# Fitting a helical minibinder to an Actinomycetota toxin

The site on this Actinomycetota toxin poses a problem of mixed chemistry. Aromatic and aliphatic side chains on its strands lie among acidic residues, backbone polar groups and proline-containing loops. A binder has to cover the greasy parts without stripping water from polar groups that it cannot pair with.

Target sequence: MAIEWATSADKHGIDRDDALHAIENAVYVEQEFDEPRVPGHSKPWLFIGPPRTLGGPLLEVMVEIVPPRGMVVFHVMQARQKHLDRMKDQP

Starting minibinder, 86 residues: NPPIPLTEEQRKQHEEFLKQLDELEKLAKKYFKKDKPVYKAFSKNLRFARKFLKTAEEKAKYVDYAFYMVIIIIKITIKIIKRKKQ

A model of the two together, with the target as the first chain:
């Protein structure tokens, strides 16, 4: 089962291996945090986690969970404050 | 979509994940009251992890995907428990 990457995931130039590291080592996850990207698709998940570089800035990674393919990563960038603030409002 | 049976190793790992999820649920109940938002978040995480394990049980060709997601959910849950317990 593979992780798929939408072209939008590459828009901010974050290495895919850093995005995977952020998912695998996330300090925050919010399942179904937003409306579906496309009507009929599942609601996306938000991961906030570190890149591979120790001390590097947290990344926000947005993922569509799509059986049977697994996941589609469609957004990766340095975490924005509006999403970091979600960590303070939830456990 | 014909089912592909889990290997003995995959079935053992599936059972171990179920045990880990049960232990995490017990820890969450021990440290957090059910009406707290933190407990609700843990229950949601554990529910999704169990759903992924059910997918692997029902459709073994997705076992790698399911195990990957369960590992992530377990790691995140442990981190949150450590942070909020303090």
């Amino acid at each position: 089962m593979a992780i798929e990457w939408a072209t939008s995931a590459d828009k901010h130039g974050i290495d895919r291996d850093d995005a995977l590291h952020a998912i695998e080592n996330a300090v925050y996850v919010e399942q179904e945090f937003d409306e579906p990207r496309v009507p009929g698709h599942s609601k996306p998940w938000l991961f906030i986690g570190p890149p591979r570089t120790l001390g590097g800035p947290l990344l926000e990674v947005m993922v569509e969970i799509v059986p049977p393919r697994g996941m589609v990563v469609f957004h990766v960038m340095q975490a924005r404050q509006k999403h970091l603030d979600r960590m303070k409002d939830q456990p | 979509n014909p089912p592909i049976p889990l290997t003995e190793e995959q079935r053992k790992q599936h059972e171990e994940f179920l045990k880990q999820l049960d232990e995490l649920e017990k820890l969450a109940k021990k440290y957090f009251k059910k009406d707290k938002p933190v407990y609700k978040a843990f229950s949601k995480n554990l529910r999704f992890a169990r759903k992924f394990l059910k997918t692997a049980e029902e459709k073994a060709k997705y076992v790698d995907y399911a195990f990957y997601m369960v590992i992530i959910i377990i790691k995140i849950t442990i981190k949150i428990i450590k942070r909020k317990k303090q």

Every structure here is computed, and every effect on binding is a prediction from the modelled interface rather than a measurement. Each variant is made from the best design so far and compared with it. The starting design cannot be placed on the target with confidence.

## The binder's second helix

Binding to the target after K44S is predicted to be weaker. The swap trades a long, positively charged side chain in helix 2 for a short, neutral one. Serine is a poorer helix former, which might matter, but neither design has a reliable pose from which to read contacts. The binder keeps K44.

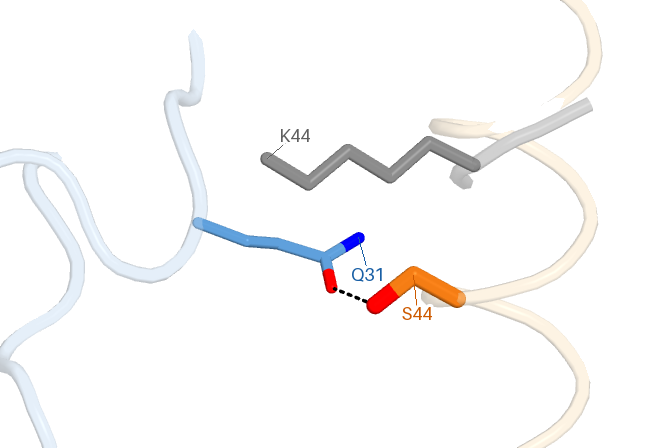
K44S near target Q31, with the old side chain in gray, the new one in orange and the target residue in blue. Here and below, any dashes link polar atoms that lie close in one sampled model; only those that persist from model to model count as bonds in the text.

P37L also appears, in the model, to impair binding. Leucine replaces a backbone-constraining proline earlier in the same helix. The binder still has no settled position on the target, so contacts offer no explanation, and P37 stays.

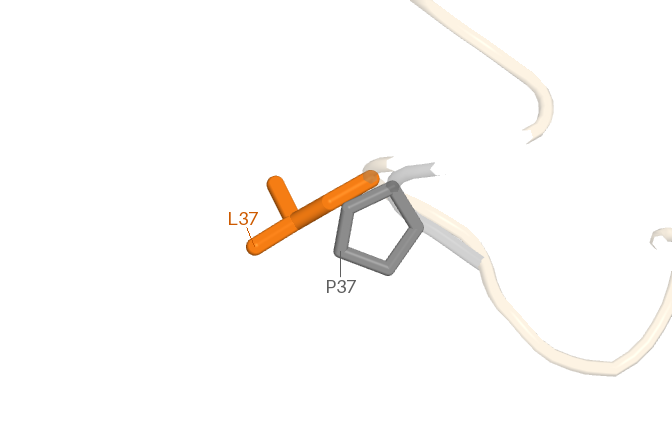
P37L, with the old binder laid onto the new pose and no target residue close enough to draw.

The model suggests that A41R enhances recognition of the target. The complex now has a well-defined arrangement, with the new arginine reaching from helix 2 to lie against target Y28. Its long side chain and flat guanidinium group plausibly give that aromatic residue a partner that alanine is too short to provide. R41 is carried forward.

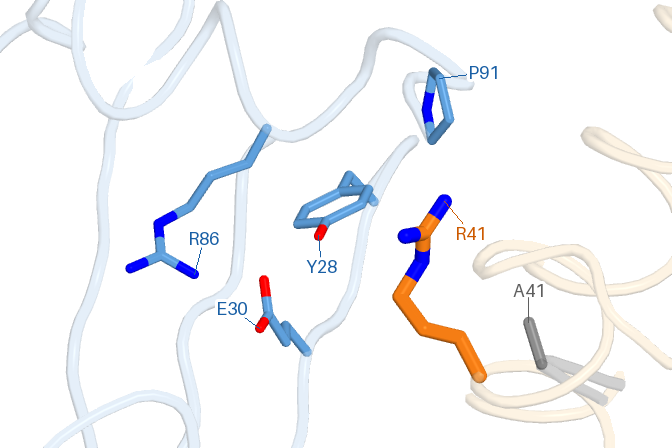
A41R with target Y28, E30, R86 and P91.

## The third helix, from the target's N-terminus to its strands

Y65F yields a binder predicted to grip the target more firmly than the best design so far. The tyrosine, in helix 3, rests against target M1, P68, R69 and G70 and hydrogen bonds to the G70 backbone. Phenylalanine gives up that bond and the P68 contact, but picks up target I65 and M71. Elsewhere, binder T55 meets target P68 and binder Y68 meets target I3. The hydroxyl may have been holding the ring away from these nonpolar neighbours. F65 is kept.

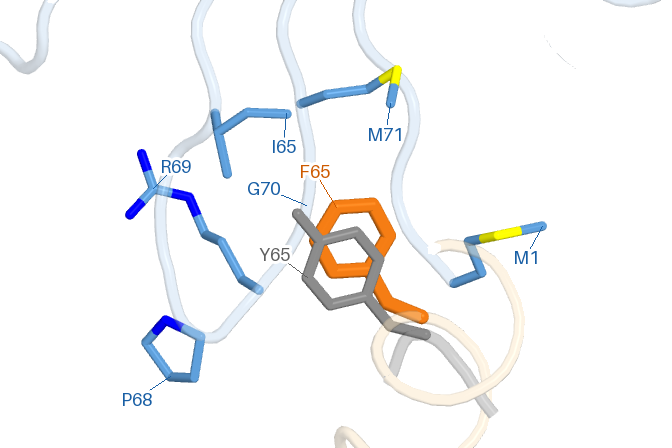
Y65F among target M1, I65, P68, R69, G70 and M71.

After Y68L, predicted binding is sharply reduced. Binder Y68, a turn further along helix 3, lies against target M1 and I3 while hydrogen bonding to target E24. With leucine there, the model can no longer place the binder reliably. Leucine is hydrophobic but has neither the ring nor the polar tip, so greasiness alone seems insufficient. The swap is dropped.

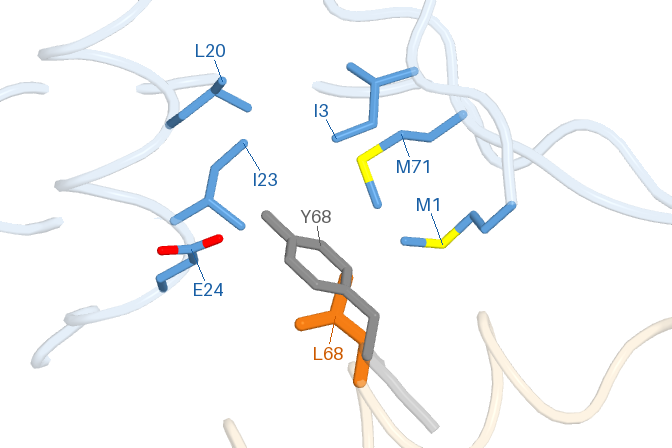
Y68L with target M1, I3, L20, I23, E24 and M71.

Y68G likewise appears to impair modelled binding severely. Glycine removes the whole side chain that spans target M1, I3 and E24, and the pose again becomes uncertain. Glycine can also loosen a helix, but helix-friendly leucine fares badly too, which points to the loss of tyrosine's own interactions. Neither variant separates the ring from the hydroxyl. Y68 stays.

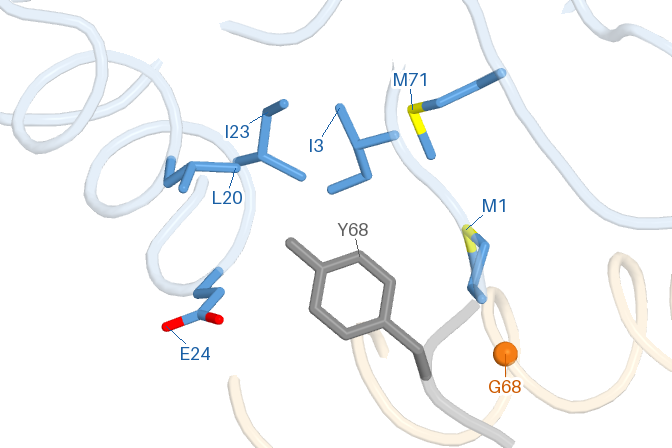
Y68G with target M1, I3, L20, I23, E24 and M71.

The model suggests that I76N improves recognition. Further down helix 3, the isoleucine sits against target A26 and V29. Asparagine keeps the V29 contact and hydrogen bonds to the backbone of target A26 and V27, where a strand begins. Binder I73 also gains target W45, while binder T55 loses target P68. A compact amide is a reasonable match for accessible backbone, although the gain could reflect reduced bulk as much as polarity. N76 is carried forward.

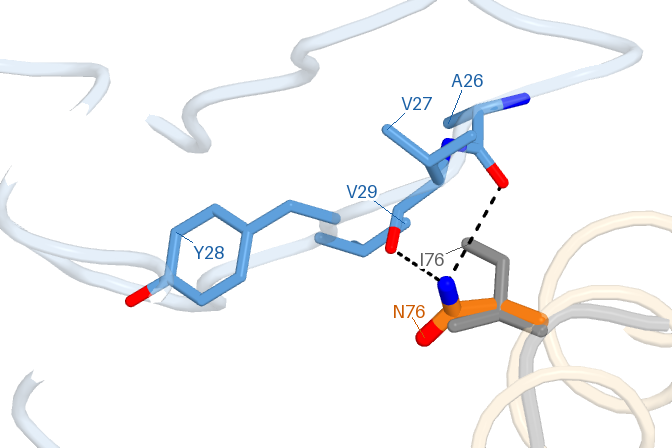
I76N beside target A26, V27, Y28 and V29.

## Around the target's loops and C-terminal tail

F42M gives a binder expected to hold the target far more firmly. Neither side chain at this helix 2 position makes a lasting contact with the target, but the interface shifts around it. Binder F32 gains target P91, binder P37 gains target D89, and the backbone of binder V38 hydrogen bonds to that same aspartate.

In exchange, binder K44 loses its hydrogen bond to the backbone of target Q31, and binder F48 and F52 part from target E32 and W45, respectively. One reading is that flexible methionine lets the binder's helices repack and engage the target's tail. M42 is kept.

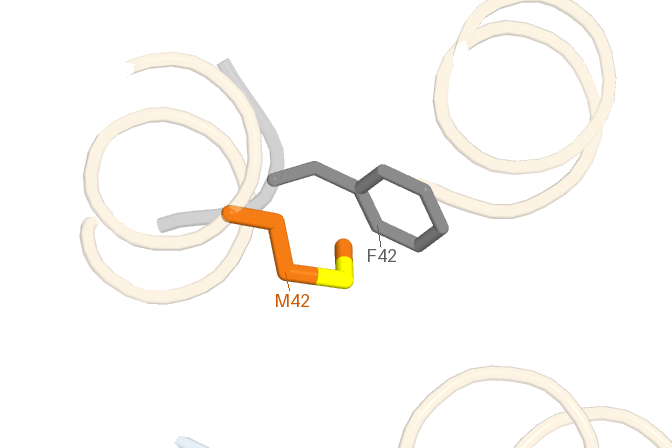
F42M, with no target residue near enough to be drawn.

Predicted binding after R83A is essentially unchanged. Late in helix 3, arginine and alanine both touch target P91, so that contact seems to need neither length nor charge. Binder K79 loses a hydrogen bond to the backbone of target N25 at no evident cost. The best design so far stays as it is.

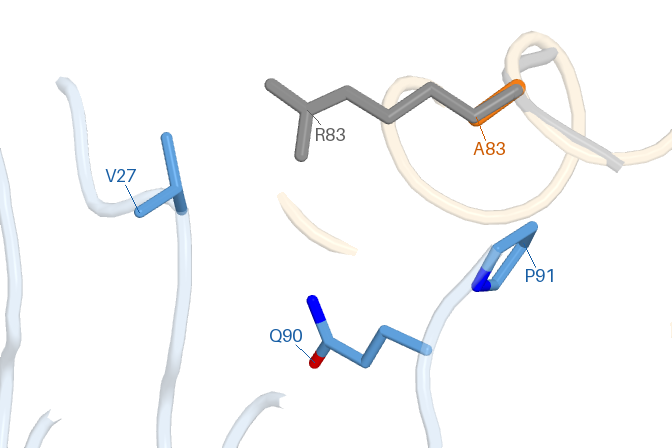
R83A with target V27, Q90 and P91.

R47K+T55I+R83A appears to have no real effect on computed binding. In helix 2, position 47 stays positive and makes no steady contact, while isoleucine at 55 leans on target P68, as threonine again does in the best design so far. Binder A83 still meets target P91, and binder P37 loses target D89. The swapped positions thus keep much the same roles, and the combination is not adopted.

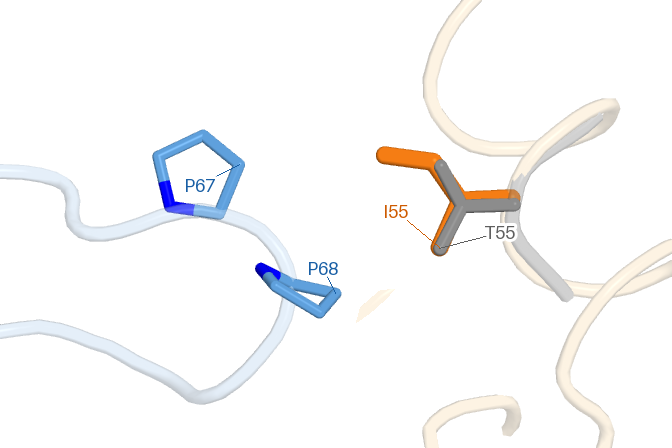
T55I beside target P67 and P68.

The model suggests that F52M+K59D+R83A enhances recognition. In helix 2, binder F52 rests on target I65, whereas methionine only grazes target P67. K59D reverses a charge in a binder loop that has no persistent target contact, and A83 retains target P91. Binder F65 gains target P68, but binder P37 and I72 lose target D89 and F47, respectively, and binder K79 loses its bond to the target N25 backbone.

These contacts do not explain the gain. R83A is neutral alone, which hints at the other swaps or at their combination, but neither is isolated. All three are carried forward.

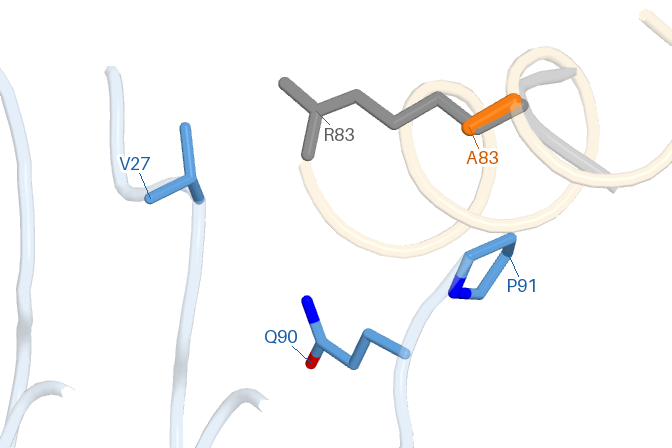
R83A, as part of the combined swap, with target V27, Q90 and P91.

I80V yields a binder predicted to grip about as firmly as the best design so far. The isoleucine in helix 3 lies against target Q90 and P91, and valine, one carbon smaller, only brushes them. Close packing here seems to contribute little. I80 remains.

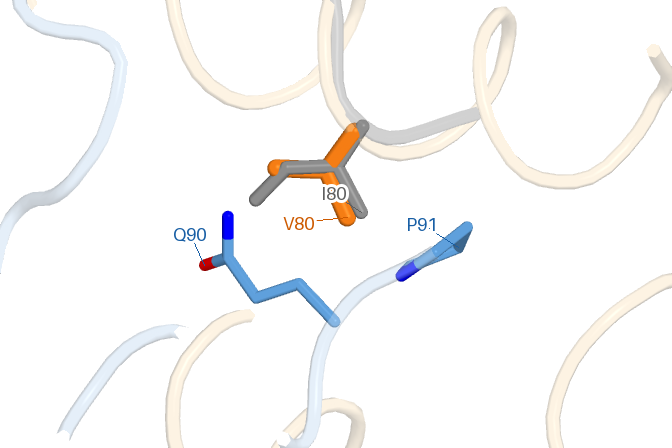
I80V next to target Q90 and P91.

## Along the binding face of the third helix

After D64W, binding is predicted to stay about the same. The aspartate hardly reaches target M1, while tryptophan settles against target A2 and I3. However, binder F48 loses target P67, and binder F65 loses target M1 and P68. The large indole may simply trade packing in one place for packing in another, and it is not kept.

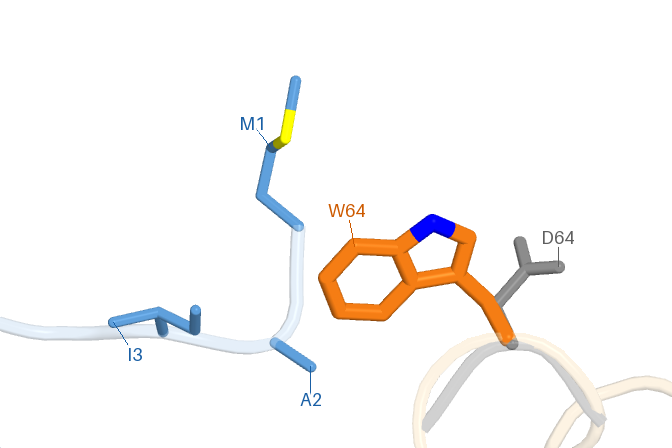
D64W with target M1, A2 and I3.

F65S appears to leave modelled binding much as it is. The phenylalanine touches target M1, I65, P68, R69, G70 and M71, and serine retains only M1. Binder M69 gains target M1, and binder Y68 loses target I3. The contacts do not readily explain such tolerance. The ring seems dispensable in this design, so the earlier gain from Y65F may owe more to relieving an awkward tyrosine fit than to added packing. F65 stays.

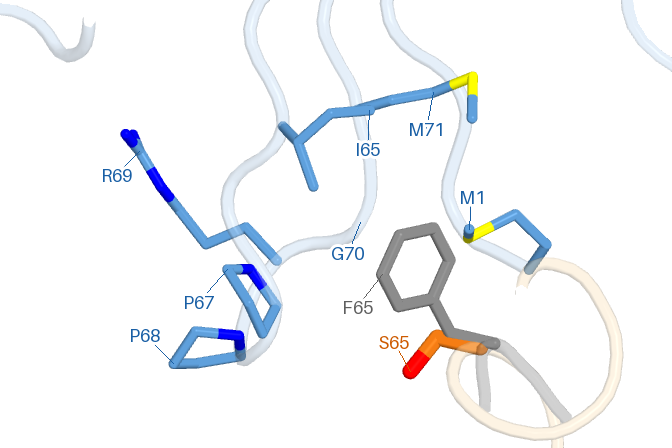
F65S among target M1, I65, P67, P68, R69, G70 and M71.

The model suggests that N76V does not appreciably affect recognition. Valine cannot make asparagine's hydrogen bonds to the target backbone, but it lies along target A26, V27, Y28 and V29. Binder K79 now bonds to the backbone of target N25 and A26, perhaps compensating, while binder I80 loses target P91. Polarity at 76 therefore looks optional, and what asparagine and valine share is being smaller than isoleucine. N76 is retained.

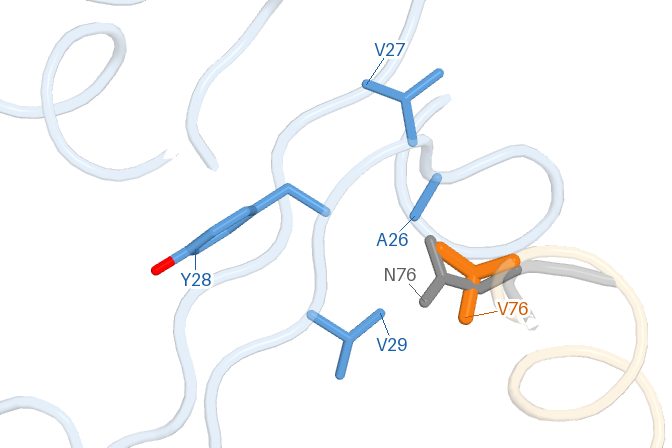
N76V beside target A26, V27, Y28 and V29.

M69H produces a binder expected to hold the target far less firmly. The methionine rests on target W45 and I65, a hydrophobic patch on the strands, and with histidine no dependable pose emerges. A rigid, polar imidazole probably fits this patch poorly and is costly to bury there. The binder keeps M69.

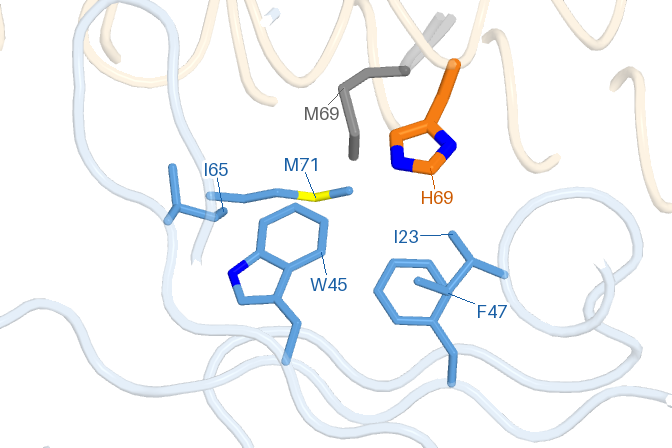
M69H with target I23, W45, F47, I65 and M71.

Predicted binding after I80L is about the same. Isoleucine touches target Q90 and P91, whereas leucine, the same size but differently branched, keeps only Q90. As with valine, the exact fit against the tail seems unimportant. I80 stays.

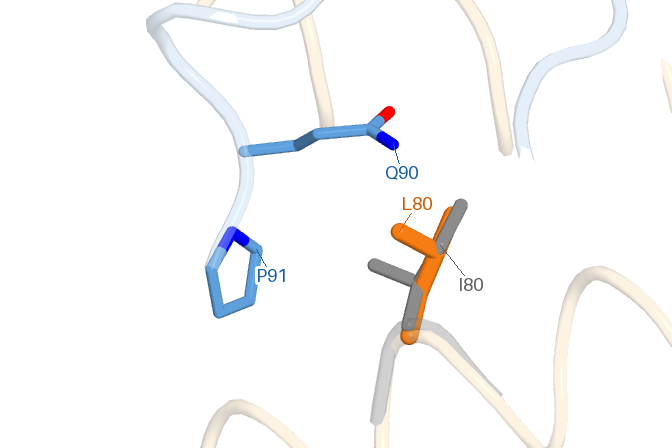
I80L next to target Q90 and P91.

## The interface as a whole

The best design overall carries A41R+F42M+F52M+K59D+Y65F+I76N+R83A. It ranks far above the start in predicted binding, and its interface is modelled with confidence.

Its sequence: NPPIPLTEEQRKQHEEFLKQLDELEKLAKKYFKKDKPVYKRMSKNLRFARKMLKTAEEDAKYVDFAFYMVIIIIKNTIKIIKAKKQ

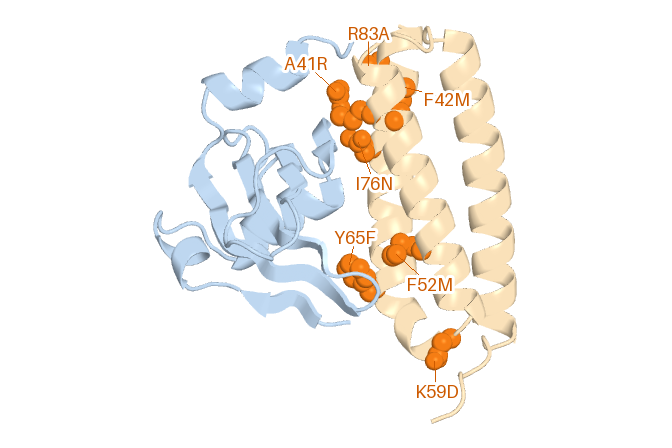
The whole complex, with the target in pale blue, the binder in pale orange and the side chains that differ from the start as orange spheres.

In helix 3, the predictions favor tyrosine at binder position 68, covering target M1, I3 and M71 while bonding to E24, and a flexible, nonpolar methionine at 69 against target W45 and I65. They prefer a compact residue at binder position 76, either asparagine or valine, and phenylalanine over tyrosine at 65, where serine is also tolerated. Binder positions 64, 80 and 83 accept the alternatives tried.

In helix 2, they favor arginine at 41, which in the finished model lies along target Y28, V29 and E30, forms a salt bridge with target D89 and hydrogen bonds to target Q90. They also favor lysine at 44, which pairs with target E32, and strongly prefer methionine to phenylalanine at 42, apparently for an indirect reason. Binder N45 and F48 add hydrogen bonding and packing around target Q31, though no swap tests them.

The changes the predictions most disfavor are leucine or glycine at binder position 68 and histidine at 69. Serine at 44 and leucine at 37 also look best avoided, although both are judged only in the starting design, whose pose is uncertain.